Sequence edits in a minibinder against a DUF4806 domain-containing protein

The target is a DUF4806 domain-containing protein from Macrosiphini.

Target sequence: MTFNQKELSIIKLDVIKNQELLTEVIDRSRLQVIENSFDRSKIDMPLLNMDQFNAIEENDEQKQLLAHTIRRLRKSFDAKRTTYQIMKMVIDNRLAEGLNMGGKRGGKRAFGRLAICTLIIDAVKDFFPNESILVIKTYMSDWLKQAPKRK

Starting binder sequence: PSLKNIPTILKLLKQIANFIKDLEKNLKNGKEPTEEDDDEIDFYDDYFDIIDEVEFDDDDPLDRATKKAIRKVRKKFEKVKKKYEKAKKKQSQ

In silico complex, binder last:
């Protein structure tokens, strides 16, 4: 009896000690993942070219990071100003000159078909649930049109 | 759904119609096509692409009237755009 209980007590202490070491390794691994995620949590914005757009479009983790970054933005007075604020944060003006919503003319790329466009619309809808998608898309189209006049 | 969107669609159609009127006037007056004109045509093409994503109920008289207004303005836009493209071709010769 006493011999068996002594052996069980030693095994129990070893299991507890191993659990504590595993918890510390997990905690250190989480801290390192958080730091690496934090280091990689910054998408270089505004996006300067279509290669950066394509890299985000093809990467679900980057899309989730972009959506998270957008939602940390403090909303503006109304949906129009908020849409403009988000567009300005995400899209460099020179890149915007090469975009329109439909991509039908002028050698411009169709922004309206990109997942990034949808992520922005979803964020504006979260800030302003009563705003229609049609109206938000017109704000985006208006902002893109103004790109040549912005320095 | 369509009731929320109809005021916006009508506002967009009015903006397009005003642009069509100005573009056609400039063409009749012999004004040469500009890069700004090209950009504005592309811009209003975007409005039609945005409007085309709206779903309509053909059983609703208001939706039918709105669709008719869209078709009418689009038809005028495409006509004037063809005239503009012809004028642009002459300029580039």
């Amino acid at each position: 009896m006493t011999f068996n209980q002594k052996e069980l007590s030693i095994i129990k202490l070893d299991v507890i000690k191993n659990q504590e070491l595993l918890t510390e390794v997990i905690d250190r691994s989480r801290l390192q993942v958080i730091e690496n995620s934090f280091d990689r949590s910054k998408i270089d914005m505004p996006l300067l070219n279509m290669d950066q757009f394509n890299a985000i479009e093809e990467n679900d983790e980057q899309k989730q990071l972009l959506a998270h970054t957008i939602r940390r933005l403090r909303k503006s007075f109304d949906a129009k100003r908020t849409t403009y604020q988000i567009m300005k944060m995400v899209i460099d003006n020179r890149l915007a000159e090469g975009l329109n919503m439909g991509g039908k003319r002028g050698g411009k790329r169709a922004f309206g078909r990109l997942a990034i466009c949808t992520l922005i619309i979803d964020a504006v809808k979260d800030f302003f649930p009563n705003e229609s998608i049609l109206v938000i898309k017109t704000y985006m189209s208006d902002w893109l049109k103004q790109a040549p006049k912005r320095k | 759904p369509s009731l929320k969107n109809i005021p916006t669609i009508l506002k967009l159609l009015k903006q397009i119609a005003n642009f069509i009127k100005d573009l056609e006037k400039n063409l009749k007056n012999g004004k040469e096509p500009t890069e700004e004109d090209d950009d504005e045509i592309d811009f209003y093409d975007d409005y039609f692409d945005i409007i085309d994503e709206v779903e309509f109920d053909d059983d609703d008289p208001l939706d039918r009237a709105t669709k008719k207004a869209i078709r009418k303005v689009r038809k005028k836009f495409e006509k004037v755009k063809k005239k503009y493209e012809k004028a642009k071709k002459k300029q580039s010769q």

All structures and outcomes described here are predictions from a structural model and have not been verified by measurement.

1. The predicted binding call for I50L is a loss. In the starting design, which is the first working design, Ile50 of binder helix 2 rests against target Leu134, Lys137 and Thr138. The mutant cannot be placed reliably on the target. Leucine matches isoleucine in size and hydrophobicity but branches farther from the backbone, which suggests that this site is sensitive to shape. The edit is dropped.

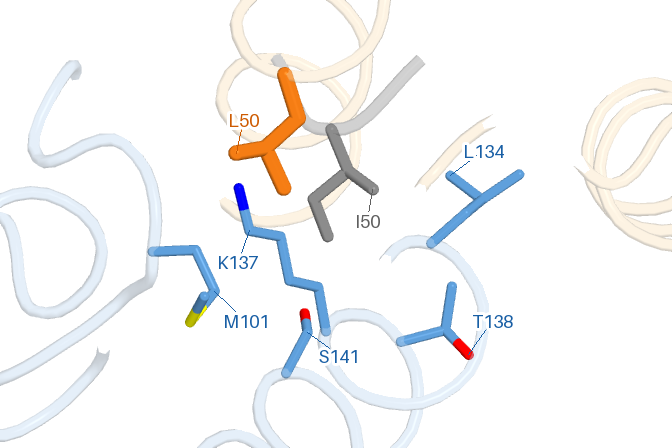
I50L laid onto the earlier pose, with the old side chain in gray, the new one in orange and target residues, including Leu134, Lys137 and Thr138, in blue. These views use one predicted model apiece and draw its polar contacts as dashes; the text counts only contacts that most of the models share.

2. Once L12Y is introduced, the modelled interaction with the target persists essentially unaltered. Tyr12, in binder helix 1, lies against target Thr138 as Leu12 does. Binder Ile51 gains contact with Leu134, while binder Thr8 leaves Leu134, Ile50 leaves Thr138 and Tyr47 loses its hydrogen bond to target Asp142. The larger ring appears to be accommodated without net benefit, and Leu12 stays.

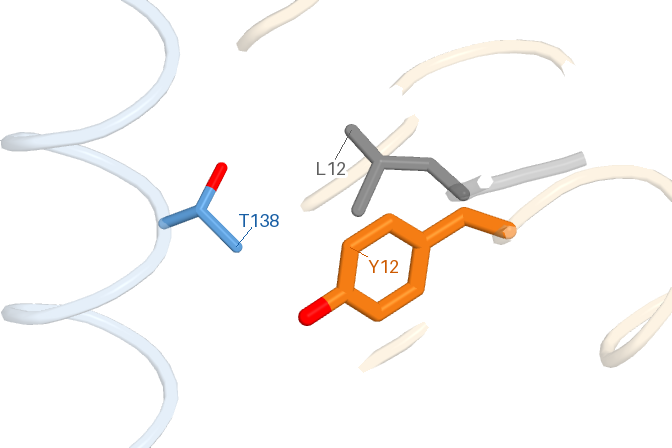
L12Y beside target Thr138.

3. With I50F and E53W, the predicted association seems to deteriorate. In the working design, binder Ile50 sits against target Leu134, Lys137 and Thr138, and Glu53, a helical turn away, forms a salt bridge with Lys137. The model finds no dependable arrangement for the mutant. The aromatic rings may crowd the site, and tryptophan cannot supply the negative charge, but these effects are not separable. Neither edit is kept.

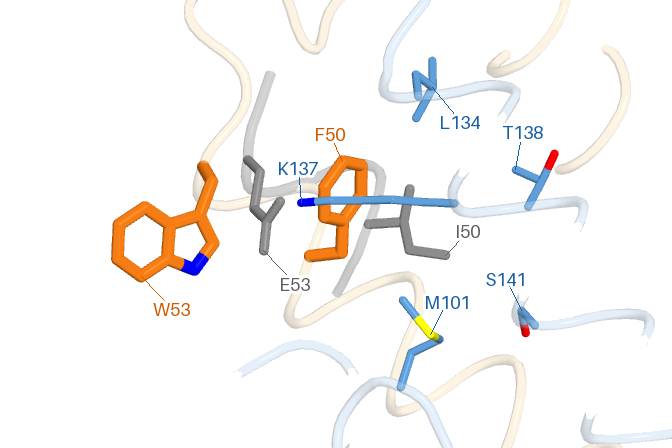
I50F and E53W laid onto the earlier pose near target Leu134, Lys137 and Thr138.

4. On a first assessment, E40M seems to help predicted binding. Glu40 of binder helix 2 lies along target Lys145 and pairs with its charge, whereas Met40 only grazes that lysine. The contacts do not explain the gain. One possibility is that an exposed salt bridge contributes little, and that removing a charge eases repulsion within this very acidic helix. The mutant becomes the working design.

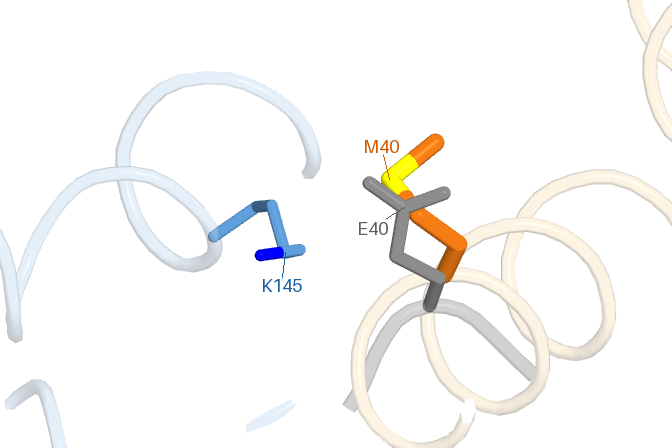
E40M beside target Lys145.

5. Incorporating N5D and F43Y is expected to leave affinity about the same. In binder helix 1, Asp5 preserves the hydrogen bond of Asn5 to target Ser132 and its contact with Leu134. In helix 2, Tyr43 lies against target Asp142 and Lys145 as Phe43 does, and adds a hydrogen bond to Asp142. Binder Leu12 loses contact with Thr138. The extra bond brings no evident advantage to the pair, which is set aside.

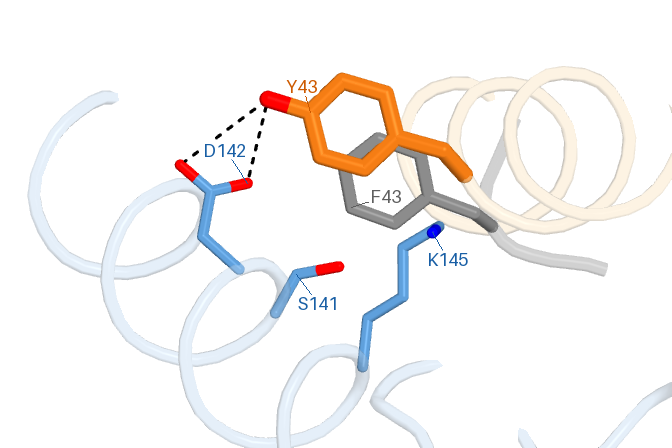
F43Y with target Ser141, Asp142 and Lys145.

6. For I50V with E53Q, the computed binding call is a large loss. The position of the mutant on the target is uncertain. Valine retains the branching of binder Ile50 but offers less surface to target Leu134, Lys137 and Thr138, and glutamine removes the charge with which binder Glu53 engages Lys137. Either change, or both, could be responsible. The working design is unchanged.

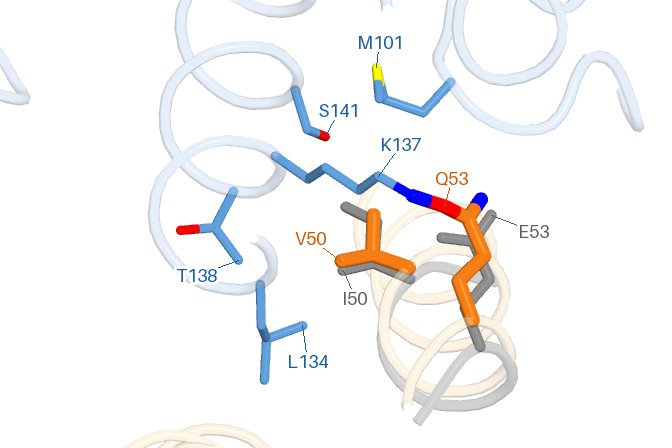
I50V and E53Q near target Leu134, Lys137 and Thr138.

7. Once I9V and I50T are introduced, the predicted interaction weakens sharply. Binder Ile9 and Ile50 both meet target Leu134, from helices 1 and 2 respectively, and the mutant yields no trustworthy complex. Both edits shorten a side chain, and threonine also brings a hydroxyl into a largely nonpolar contact. Poorer coverage of Leu134 is a plausible cause, although the share of each edit is unknown. Both are discarded.

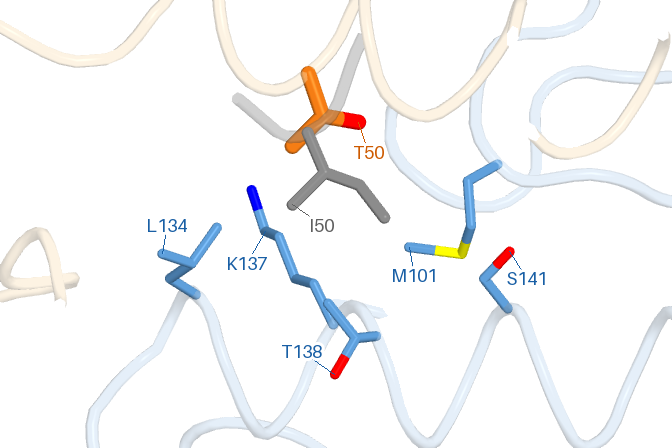
I50T laid onto the earlier pose near target Leu134, Lys137 and Thr138.

8. With E36I and I50A, the modelled association seems to deteriorate severely. Glu36 of binder helix 2 makes only a glancing contact with target Lys149, whereas Ile50 is closely engaged with Leu134, Lys137 and Thr138. No binding mode is established for the mutant. Truncation to alanine is the likelier cause, since every mutant lacking Ile50 has fared worse, but a contribution from E36I cannot be excluded. Neither is retained.

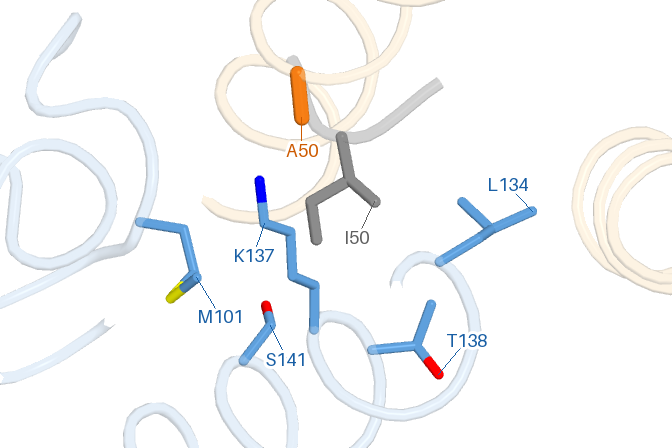
I50A laid onto the earlier pose near target Leu134, Lys137 and Thr138.

9. Assessed alone, N5D seems to help predicted binding. Like Asn5, binder Asp5 hydrogen-bonds to target Ser132 and touches Leu134, and the adjacent binder Lys4 now forms a salt bridge with target Glu131. A carboxylate may accept the serine's hydrogen bond more strongly, and it generally stabilizes the start of a helix. By comparison, F43Y appears to have cancelled this benefit in mutant 5. N5D joins E40M in the working design.

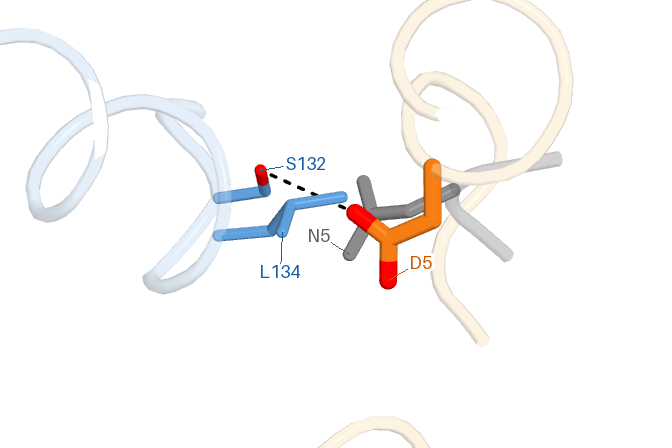
N5D with target Ser132 and Leu134.

10. Incorporating D42E and D49E is predicted to boost affinity. Both lengthen acidic side chains of binder helix 2 that face a basic target loop. Asp42 pairs with target Arg105; Glu42 still lies against Arg105, but pairs with Lys108 and hydrogen-bonds to Asn100. Glu49 stays against target Gly102 and exchanges the salt bridge of Asp49 to Lys104 for one to Arg113. Binder Asp46 also gains a hydrogen bond to target Ser141. Longer reach may suit this loop, though this mutant cannot apportion the credit. Both edits are carried forward.

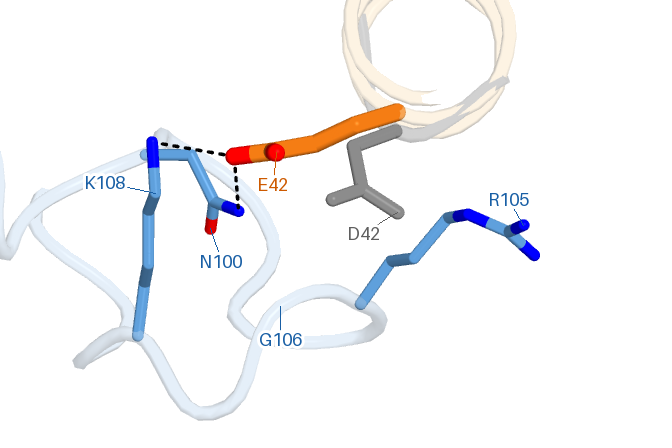
D42E with target Asn100, Arg105 and Lys108.

11. The predicted binding call for E53D with E85D is a gain. Binder Asp53 in helix 2 retains the salt bridge to target Lys137, and Asp85 in helix 3 retains the one to Arg105. Because the partners are unchanged, the contacts give no clear reason for the improvement. Shorter side chains might lose less freedom on pairing, but neither edit is tested alone. Both enter the working design.

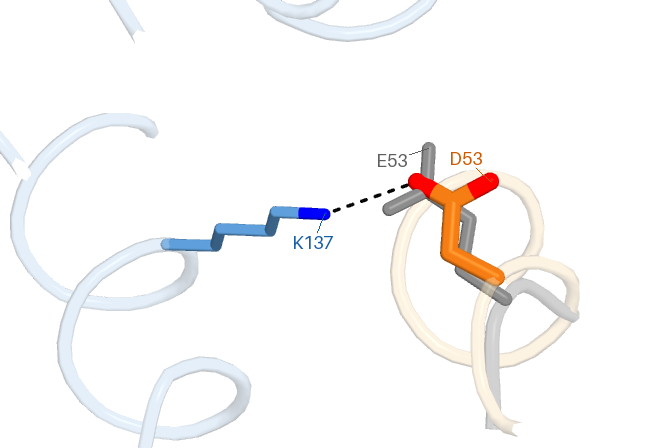
E53D beside target Lys137.

12. Once K14A and F43K are introduced, the computed interaction persists at about the same strength. Position 14 of binder helix 1 has no consistent target contact as either lysine or alanine. Binder Phe43 lies across target Ser141, Asp142 and Lys145, whereas Lys43 only brushes the latter two. The ring may therefore be dispensable, unless helix-favoring Ala14 compensates for its removal. The edits are not adopted.

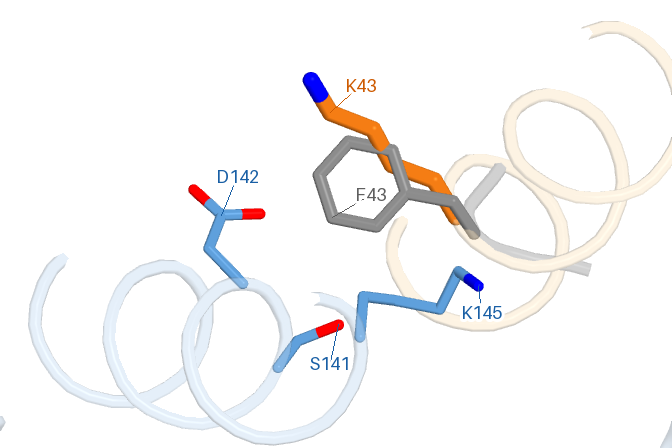
F43K with target Ser141, Asp142 and Lys145.

13. With E42D, the predicted association seems to deteriorate. This reversion costs the binder its hydrogen bond to target Asn100 and its salt bridge to Lys108, and Asp42 returns to pairing with Arg105. Binder Asp38 also pairs with Arg105 and Leu12 regains contact with Thr138, but these do not make up the difference. Because charge is conserved, the result points to the extra reach of glutamate as useful here. Glu42 is kept.

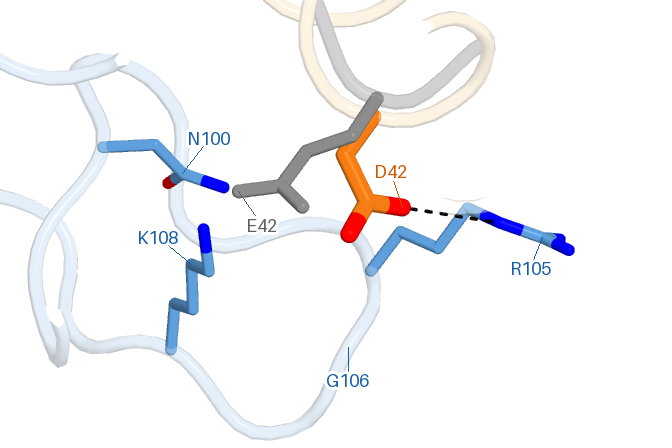
E42D with target Asn100, Arg105 and Lys108.

14. On assessment, K4R with I41L seems neutral for predicted binding. In the working design, binder Lys4 hydrogen-bonds to the backbone of target Asn130; Arg4 instead forms a salt bridge with Glu131. In helix 2, Leu41 rests against target Arg105 as Ile41 does. Binder Asp38 gains a salt bridge to Arg105, and Asp45 a contact with Lys104. These conservative edits appear to yield a different but equivalent interface, and neither is taken up.

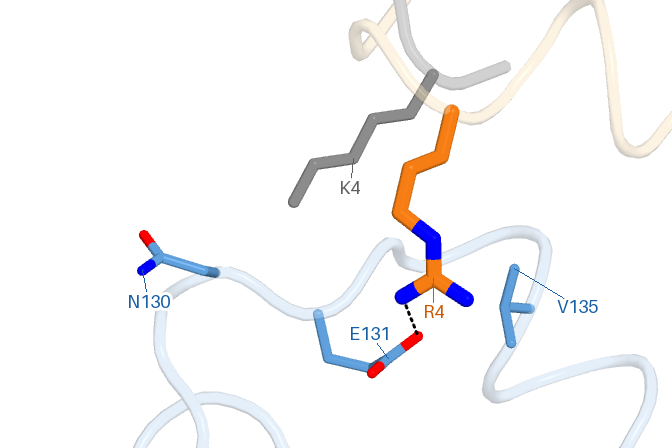
K4R with target Asn130, Glu131 and Val135.

15. Incorporating I9Y is expected to reduce affinity greatly. Tyr9 in binder helix 1 keeps the contact of Ile9 with target Leu134, and adds hydrogen bonds to the Leu134 backbone and to Thr138. However, binder Thr8 leaves Leu134, Ile50 leaves Thr138 and Tyr47 loses its bond to target Asp142. The ring may wedge the surfaces apart, although the same losses are tolerated in mutant 2 and so cannot fully explain the outcome. Ile9 stays.

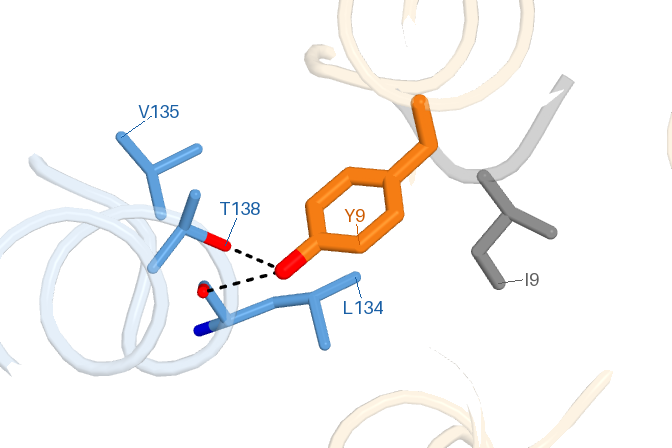
I9Y with target Leu134, Val135 and Thr138.

16. For D46H, the predicted binding call is a large loss. Asp46 of binder helix 2 nestles against target Asn100 and Met101, and hydrogen-bonds to Ser141 and to the backbone of Met101 and Gly102. With histidine, the model cannot settle on a bound arrangement. A compact carboxylate is well suited to accepting bonds from backbone amides, and a bulkier, mostly neutral ring probably cannot reproduce that geometry. The edit is rejected.

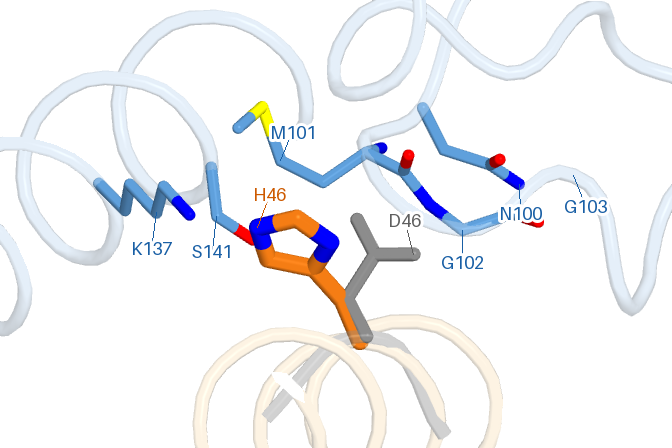
D46H laid onto the earlier pose near target Asn100, Met101, Gly102 and Ser141.

The best design overall is mutant 11, which carries N5D, E40M, D42E, D49E, E53D and E85D. It is predicted to bind far better than the starting design, and its interface is modelled with confidence.

Final binder sequence: PSLKDIPTILKLLKQIANFIKDLEKNLKNGKEPTEEDDDMIEFYDDYFEIIDDVEFDDDDPLDRATKKAIRKVRKKFEKVKKKYDKAKKKQSQ

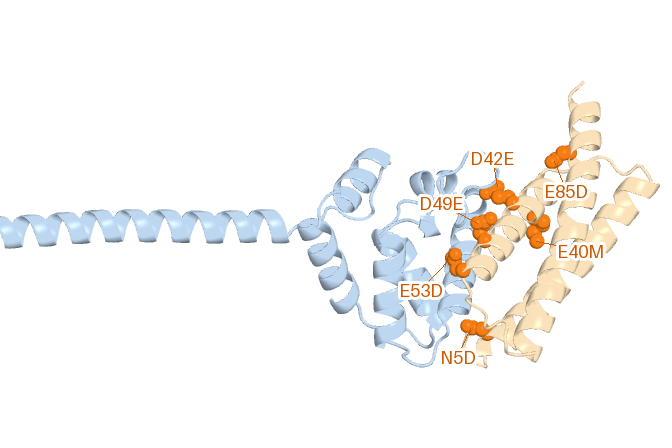
The whole final complex, with the target in pale blue, the binder in pale orange and side chains that differ from the start as orange spheres.

The predictions favor a closely fitted hydrophobic patch around target Leu134, formed by binder Ile50 and Ile9 with Thr8 and Val54 alongside. Ile50 also meets target Met101, Lys137 and Thr138, and even leucine is a poorer substitute. Beside this patch, aspartate is preferred to asparagine at binder position 5, facing target Ser132.

They also favor acidic side chains of suitable length toward the target's basic surface: compact Asp46 at the Met101–Gly102 backbone, and the longer Glu42 reaching Asn100 and Lys108. Binder Glu49 near Gly102 and Lys104, Asp53 at Lys137 and Asp85 at Arg105 are supported only as members of paired edits. Acid is not preferred everywhere, since methionine outperforms glutamate at position 40, beside target Lys145. Binder positions 4, 12, 14, 41 and 43 appear more permissive.

The changes to avoid, on these predictions, are replacing Ile50, placing a bulky ring at position 9 or 46, and shortening Glu42. An added hydrogen bond or salt bridge is not in itself a sign of a better design.